Researcher: An arginine in a loop of the target, a putative acetyltransferase from Pseudomonadota, meets both a helix and the tail of this 79-residue minibinder.

The target sequence is: MRIALADLADPRVRDLVAFHQRAMIAGSPPGLSFALDLSGLQADGVKVWAVEIDGQVAAIGALKRLDAARGEVKSMRTHPDFLRRGLAAALLETIIADAQAQGLSVLSLETGSGPAFEPVLALYRRRGFVNGEAFADYVLTDFNQCLHLRLD

The starting binder is: MTEMEKKLKAVAEKMKPYLEKGDLKGAFEVLSKVDLTEDEAIEMYKQLKAYLKSKGEPKENIENLAIIFSHAYGEGNVR

Co-folded model of the target and the binder:
């Protein structure tokens, strides 16, 4: 596998971004999907990585810089054909390393609440992310949760 | 048949009519009401994908299956 900054003009990357957006909409309560679209992923302060395996884009993950001290893990998506291959873990370590190189003190993420979301969180909890307060424009509800990793 | 296999078969049978109709929300509702481990979800995804392909289902219906499973059961997936 290869992990590199994503070329957002690459149709294979665009397809996985679109796949991610459809998955977020399908699985979220109305009005609670905060997935970045393609233009949001191209914005200043957003870096996107892709995992390529055998000419296929198998996974993506993004780091959005929120301010001088905090970044957000966004748009983490492994296509189900490539699950259980450590791609999300590899992306997360890449994102953490980049956040540290930028001098960020905290990485945060927001995700859904409930039994369906607990398996997706196992990676983050093992890496040391812990539940905490809402961040950025998020408001905590019965349908979401926020996790944080200290980098300092 | 193991307890895991019985569980997966029951869920899969409930999901099939929705998948064949292209009713993504209906299929997701079935999946969202069961407590599956990631390994169980991956196995059911593979079995349902093979089933839909064997029936000659449209590519769109196979893609909808991938969407449903990727949202709920992918390790590390985050919006």
């Amino acid at each position: 596998m290869r992990i590199a900054l994503a070329d957002l003009a690459d149709p294979r990357v665009r397809d996985l971004v679109a796949f991610h957006q459809r998955a977020m909409i399908a699985g979220s309560p109305p009005g609670l999907s905060f997935a970045l679209d393609l233009s949001g992923l191209q914005a200043d302060g957003v870096k996107v990585w892709a995992v390529e395996i055998d000419g296929q884009v198998a996974a993506i993950g993004a780091l959005k810089r929120l301010d001088a001290a905090r970044g957000e893990v966004k748009s983490m998506r492994t296509h189900p054909d490539f699950l259980r291959r450590g791609l999300a873990a590899a992306l997360l370590e890449t994102i953490i390393a980049d956040a540290q190189a930028q001098g960020l003190s905290v990485l945060s993420l927001e995700t859904g609440s409930g039994p369906a979301f607990e398996p997706v969180l196992a990676l983050y909890r093992r890496r040391g992310f812990v539940n905490g307060e809402a961040f950025a424009d998020y408001v905590l509800t019965d349908f979401n949760q926020c996790l944080h990793l200290r980098l300092d | 048949m193991t307890e895991m296999e019985k569980k997966l078969k029951a869920v899969a049978e409930k999901m099939k009519p929705y998948l064949e109709k292209g009713d993504l929300k209906g299929a997701f509702e079935v999946l969202s009401k069961v407590d599956l481990t990631e390994d169980e979800a991956i196995e059911m995804y593979k079995q349902l994908k093979a089933y839909l392909k064997s029936k000659g289902e449209p590519k769109e219906n196979i893609e909808n299956l991938a969407i449903i499973f990727s949202h709920a059961y992918g390790e590390g997936n985050v919006r």

How do they fit together?

Modeller: That arginine is R77. Binder helix 3 lies against target P80, D81, L83 and R84, helix 4 rests on target F19 and A23, and the tail pairs its backbone with target S75 and M76. All structures and outcomes here are computed predictions, with nothing measured in a lab. Each trial is compared with the best design so far, the reference.

Researcher: What does G74->W do, at the base of the tail?

Modeller: Predicted affinity decreases. The glycine only grazes target L83 and V120, and the tryptophan variant cannot be placed reliably. The loop may need glycine's small size or backbone freedom.

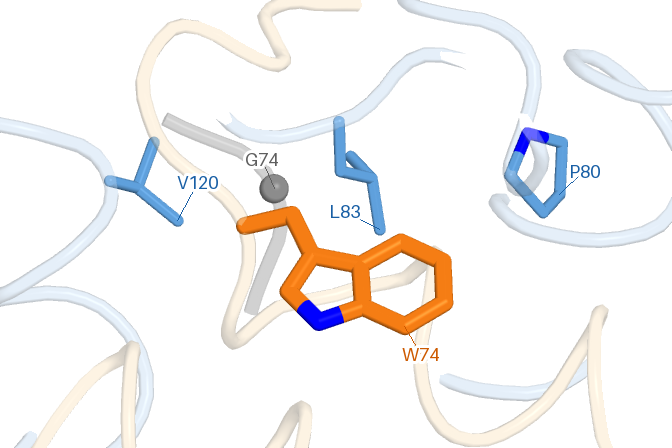
G74->W near target P80, L83 and V120, with the old residue gray, the new one orange and target residues blue. These views use one predicted model apiece and draw its polar contacts as dashes; some don't hold up in repeat predictions, and the text doesn't count them.

Researcher: And S70->Y, in helix 4?

Modeller: Predicted affinity decreases sharply. Serine nestles against target F19 and P80 and hydrogen-bonds to R77 and the T78 backbone. Tyrosine leaves the binding mode uncertain, probably because its ring has no room.

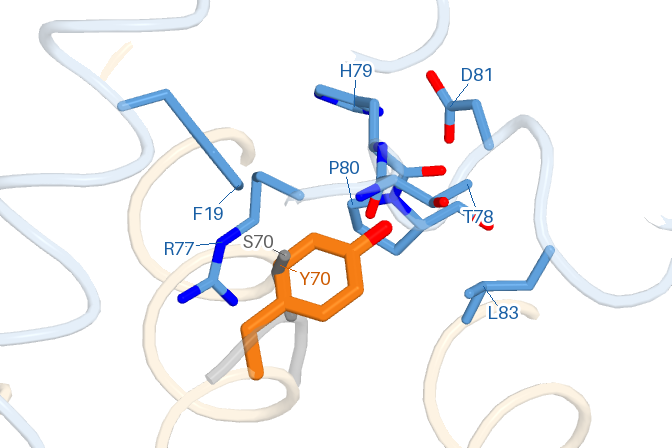
S70->Y laid onto the earlier design's pose, near target F19, R77, T78 and P80.

Researcher: What about I67->R, one turn earlier?

Modeller: It decreases predicted affinity. Isoleucine covers target F19, R22 and A23, whereas arginine yields no dependable arrangement. A positive charge plausibly suits neither this nonpolar surface nor the neighbouring R22.

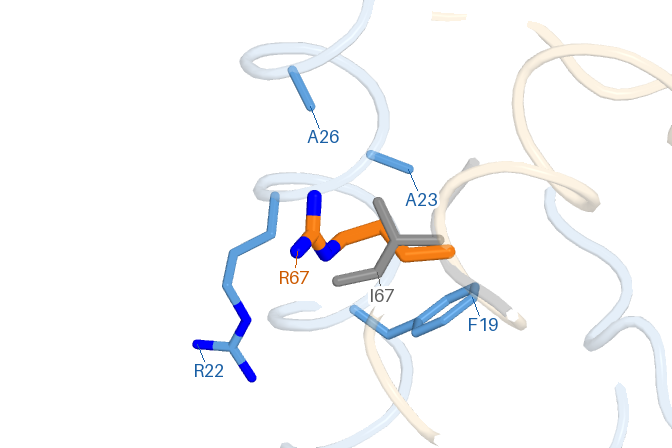
I67->R beside target F19, R22 and A23.

Researcher: Suppose A66->E and H71->E come together.

Modeller: Predicted affinity increases, and the pair enters the reference. Binder E66 keeps alanine's contacts with target F19 and P80 and adds H79, though it nears the like-charged D81. Binder position 71 trades target G27 and F117 for packing against A23 and a salt bridge to R77. Binder S70 loses its bond to target T78. Neither substitution can be credited alone.

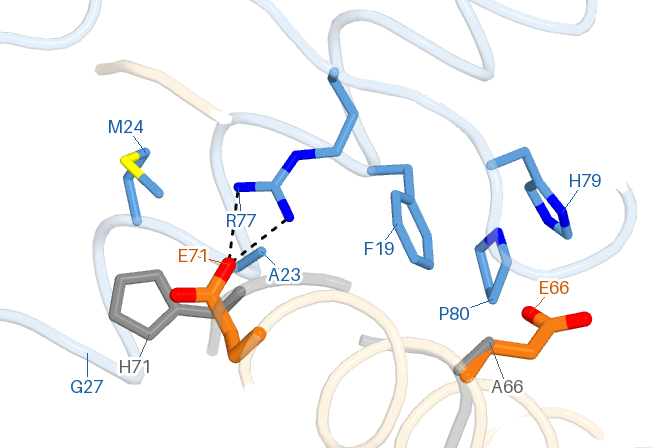
A66->E and H71->E among target F19, A23, G27, R77, H79 and P80.

Researcher: How about E71->W with Y73->V?

Modeller: Predicted affinity is about unchanged, so neither is kept. Tryptophan gives up the bridge to target R77 but hydrogen-bonds to the A23 backbone and lies against A26 and G27. Valine packs against target L83, which tyrosine only brushes. Gains and losses may cancel.

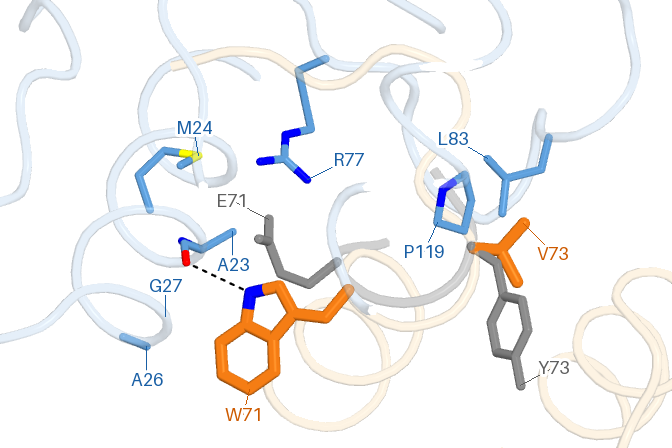
E71->W and Y73->V with target A23, A26, G27, R77 and L83.

Researcher: And E71->Y alone?

Modeller: Here predicted affinity decreases. Tyrosine reaches target G27 and F117 and bonds to the G27 backbone, much like the starting histidine. That apparently does not repay losing target A23 and R77.

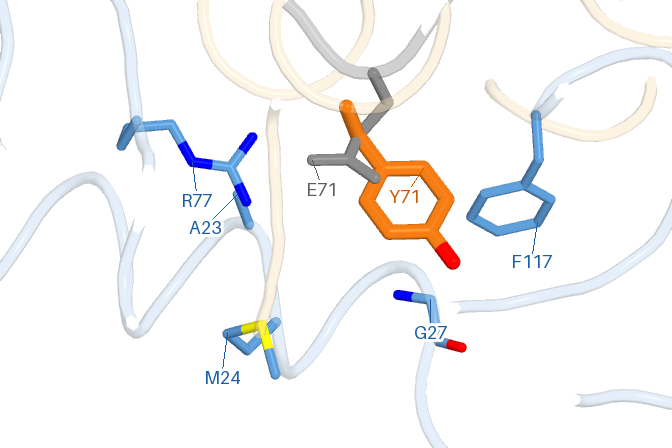
E71->Y near target A23, G27, R77 and F117.

Researcher: What follows from S70->M?

Modeller: A large decrease in predicted affinity, with no trustworthy placement. Methionine is flexible, but it is longer than serine and lacks the hydroxyl that bonds to target R77. Either difference could matter.

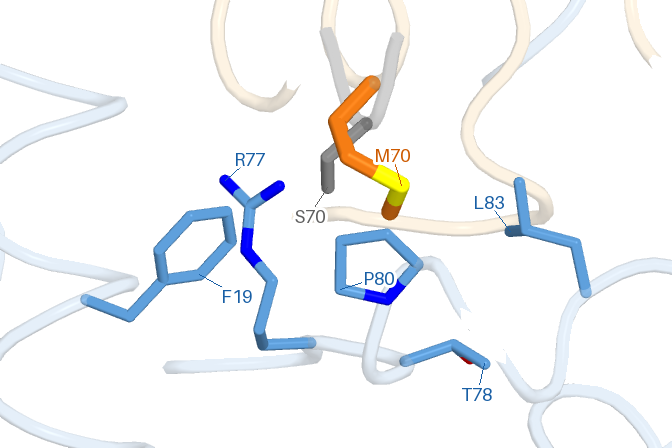
S70->M beside target F19, R77, T78 and P80.

Researcher: How does I67->F fare?

Modeller: Predicted affinity decreases. The ring touches the same target residues, F19, R22 and A23, but binder E63 loses contact with R22, and binder V78 its backbone bond to target H20. Shape seems to count as well as hydrophobicity.

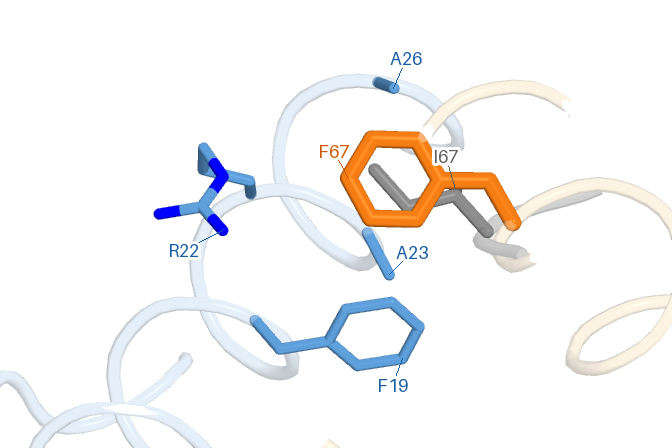
I67->F with target F19, R22 and A23.

Researcher: What about R79->K, at the binder's tip?

Modeller: Predicted affinity holds about level, and arginine stays. Lysine preserves the packing against target M24, the backbone pairing with S75 and the salt bridge to E110, as suits another long, positive side chain.

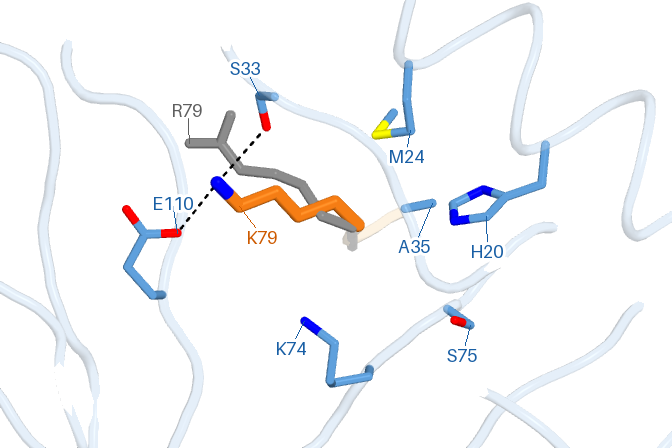
R79->K near target M24, S75 and E110.

Researcher: And S70->P?

Modeller: Predicted affinity decreases steeply, and the complex becomes uncertain. Proline removes the hydroxyl that bonds to target R77. Lacking a backbone amide hydrogen, it may also distort helix 4.

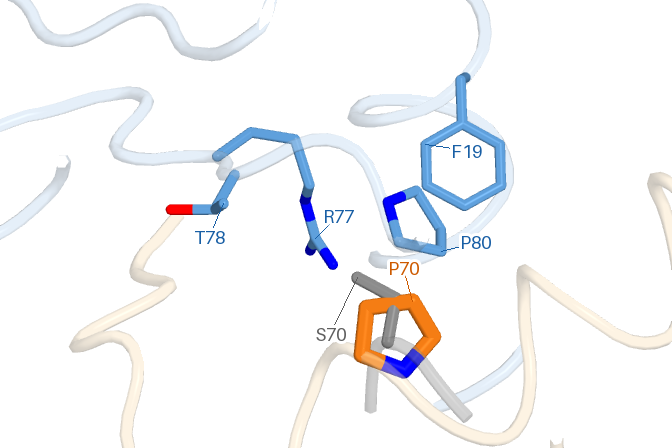
S70->P among target F19, R77, T78 and P80.

Researcher: What does the E71->F trial give?

Modeller: A decrease in predicted affinity. Phenylalanine rests against target G27, abandoning glutamate's contacts with A23 and R77. Its ring has no polar group to replace the salt bridge, a likely cost.

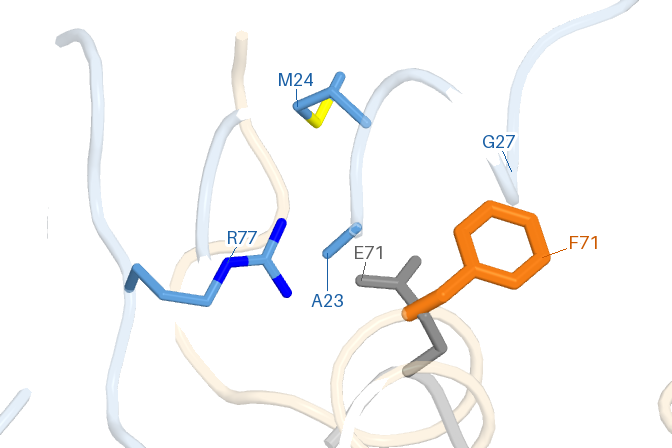
E71->F beside target A23, G27 and R77.

Researcher: In the tail, what about V78->Y?

Modeller: It decreases predicted affinity. Tyrosine retains valine's packing against target M76 and Y124 and spreads onto V73, K74, L109, E110 and T111, but the backbone bond to target H20 disappears. The extra bulk may shift the tail, so touching more residues need not help.

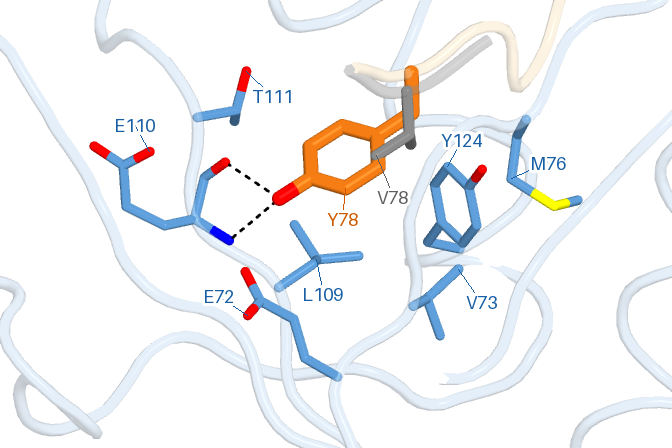
V78->Y among target V73, M76, L109, E110, T111 and Y124.

Researcher: And D39->A together with F69->L?

Modeller: Predicted affinity decreases for the pair. In helix 3, alanine forfeits aspartate's salt bridge to target R84. In helix 4, leucine settles against target L83, which phenylalanine hardly reaches. Binder E75 picks up a bridge to R84, while binder Y45 loses hold of target D81. The lost polar contacts may be responsible, but the substitutions are not tested separately.

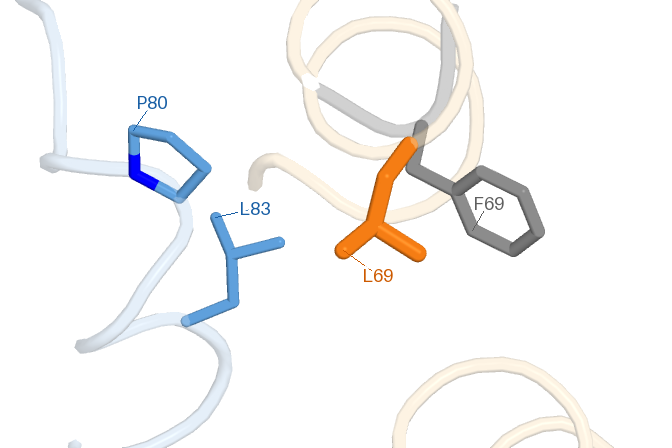
F69->L near target P80 and L83.

Researcher: What happens with G74->L?

Modeller: Predicted affinity decreases greatly. Glycine sits lightly by target L83 and V120, and leucine, like tryptophan, gives no reliable complex. Both results fit a loop that needs to stay compact or flexible.

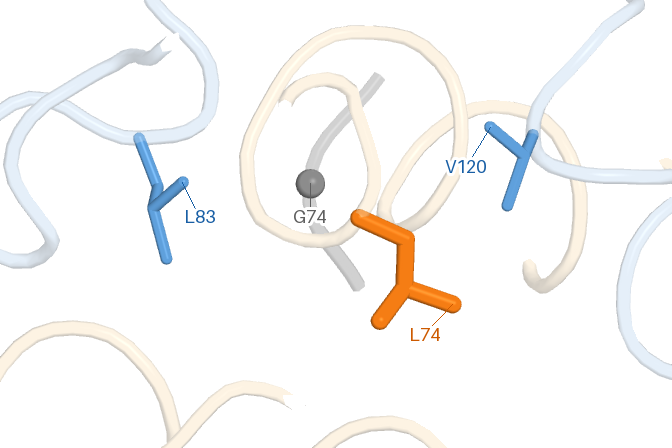
G74->L beside target L83 and V120.

Researcher: And Y45->N, in helix 3?

Modeller: That decreases predicted affinity. Tyrosine lies across target P80 and D81 and hydrogen-bonds to D81. The shorter asparagine manages only a bond to the P80 backbone, suggesting that the ring's reach and surface matter.

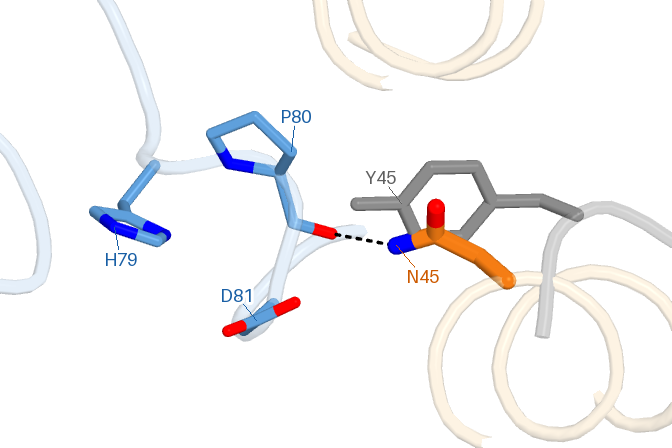
Y45->N with target H79, P80 and D81.

Researcher: How does V78->P compare?

Modeller: Predicted affinity decreases. Proline still packs against target M76 and Y124 and pairs with S75, but the backbone bonds to M76 and H20 are gone. Its rigid ring and missing amide hydrogen probably disrupt the tail's pairing.

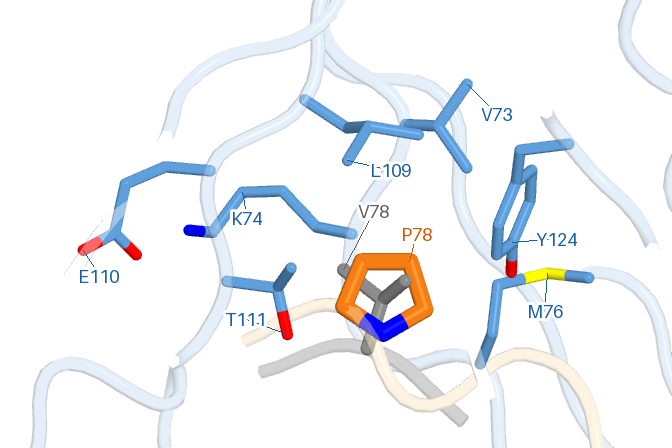
V78->P near target M76, L109 and Y124.

Researcher: What about E71->N?

Modeller: Predicted affinity increases, and N71 joins the reference. Asparagine replaces the salt bridge to target R77 with a hydrogen bond, stays against A23 and also bonds to its backbone. Binder S70 regains its bond to target T78, as binder N77 loses its own. An amide both donates and accepts hydrogen bonds, which may let it serve A23 and R77 together.

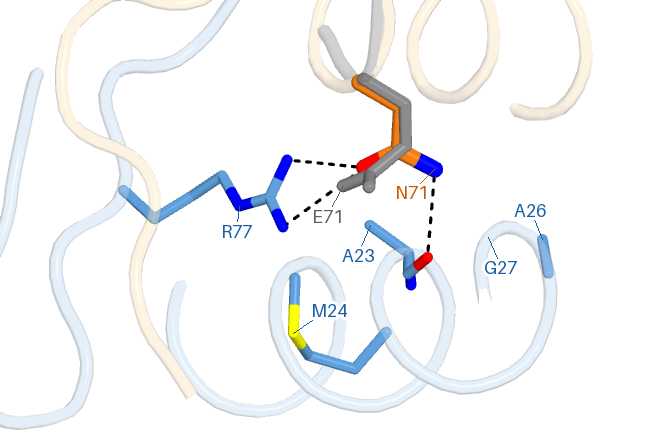
E71->N among target A23, G27 and R77.

Researcher: And R79->Q?

Modeller: There is little change in predicted affinity, so the reference stands. Glutamine loses the bridge to target E110 and the bond to L32, but keeps M24 and S75, touches S33, F34 and A35, and bonds to the F34 backbone. Positive charge appears dispensable here.

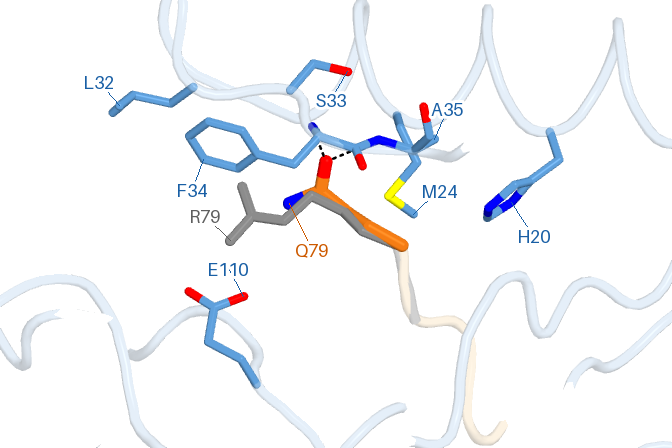
R79->Q beside target M24, L32, S33, F34, A35 and E110.

Researcher: What does M44->L do, in helix 3?

Modeller: It increases predicted affinity and is carried forward. Neither side chain has a lasting contact with the target, although binder L24 now meets target A26. The contacts do not really explain the gain, which might come from packing within the binder.

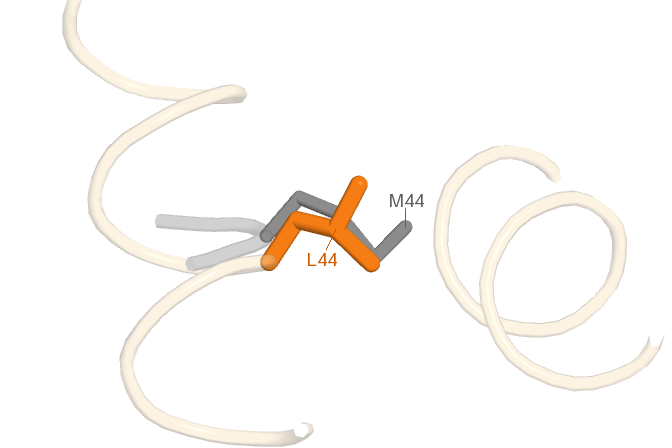
M44->L, with no target residue close enough to be drawn.

Researcher: Which design is best overall?

Modeller: The one carrying M44->L, A66->E and H71->N. Its predicted affinity is far above the start's, and its interface is modelled with confidence.

Its sequence is: MTEMEKKLKAVAEKMKPYLEKGDLKGAFEVLSKVDLTEDEAIELYKQLKAYLKSKGEPKENIENLEIIFSNAYGEGNVR

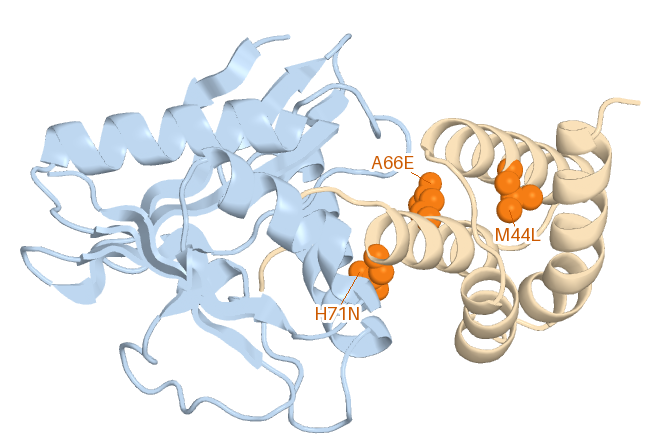
The whole final complex, with the target pale blue, the binder pale orange and side chains that differ from the start as orange spheres.

Researcher: So what does this target want from a binder?

Modeller: On helix 4, the predictions favor branched, nonpolar I67 against target F19 and A23, small S70 bonding to target R77 and T78, and an amide at 71 linking target A23 and R77. Binder E66 is compatible, though never tested alone. On helix 3, they favor L44, Y45 against target P80 and D81, and probably acidic residues facing target R84. In the tail, they favor G74 and a compact V78 whose backbone pairs with target S75 and M76, while binder position 79 accepts arginine, lysine or glutamine.

In the binder, the predictions argue against bulk or proline at 70 and 78, large side chains at 74, arginine or phenylalanine at 67, and shortening Y45 to asparagine. Aromatic rings at 71 bring no gain: tyrosine and phenylalanine fall behind glutamate, and tryptophan only draws level with it alongside a second substitution.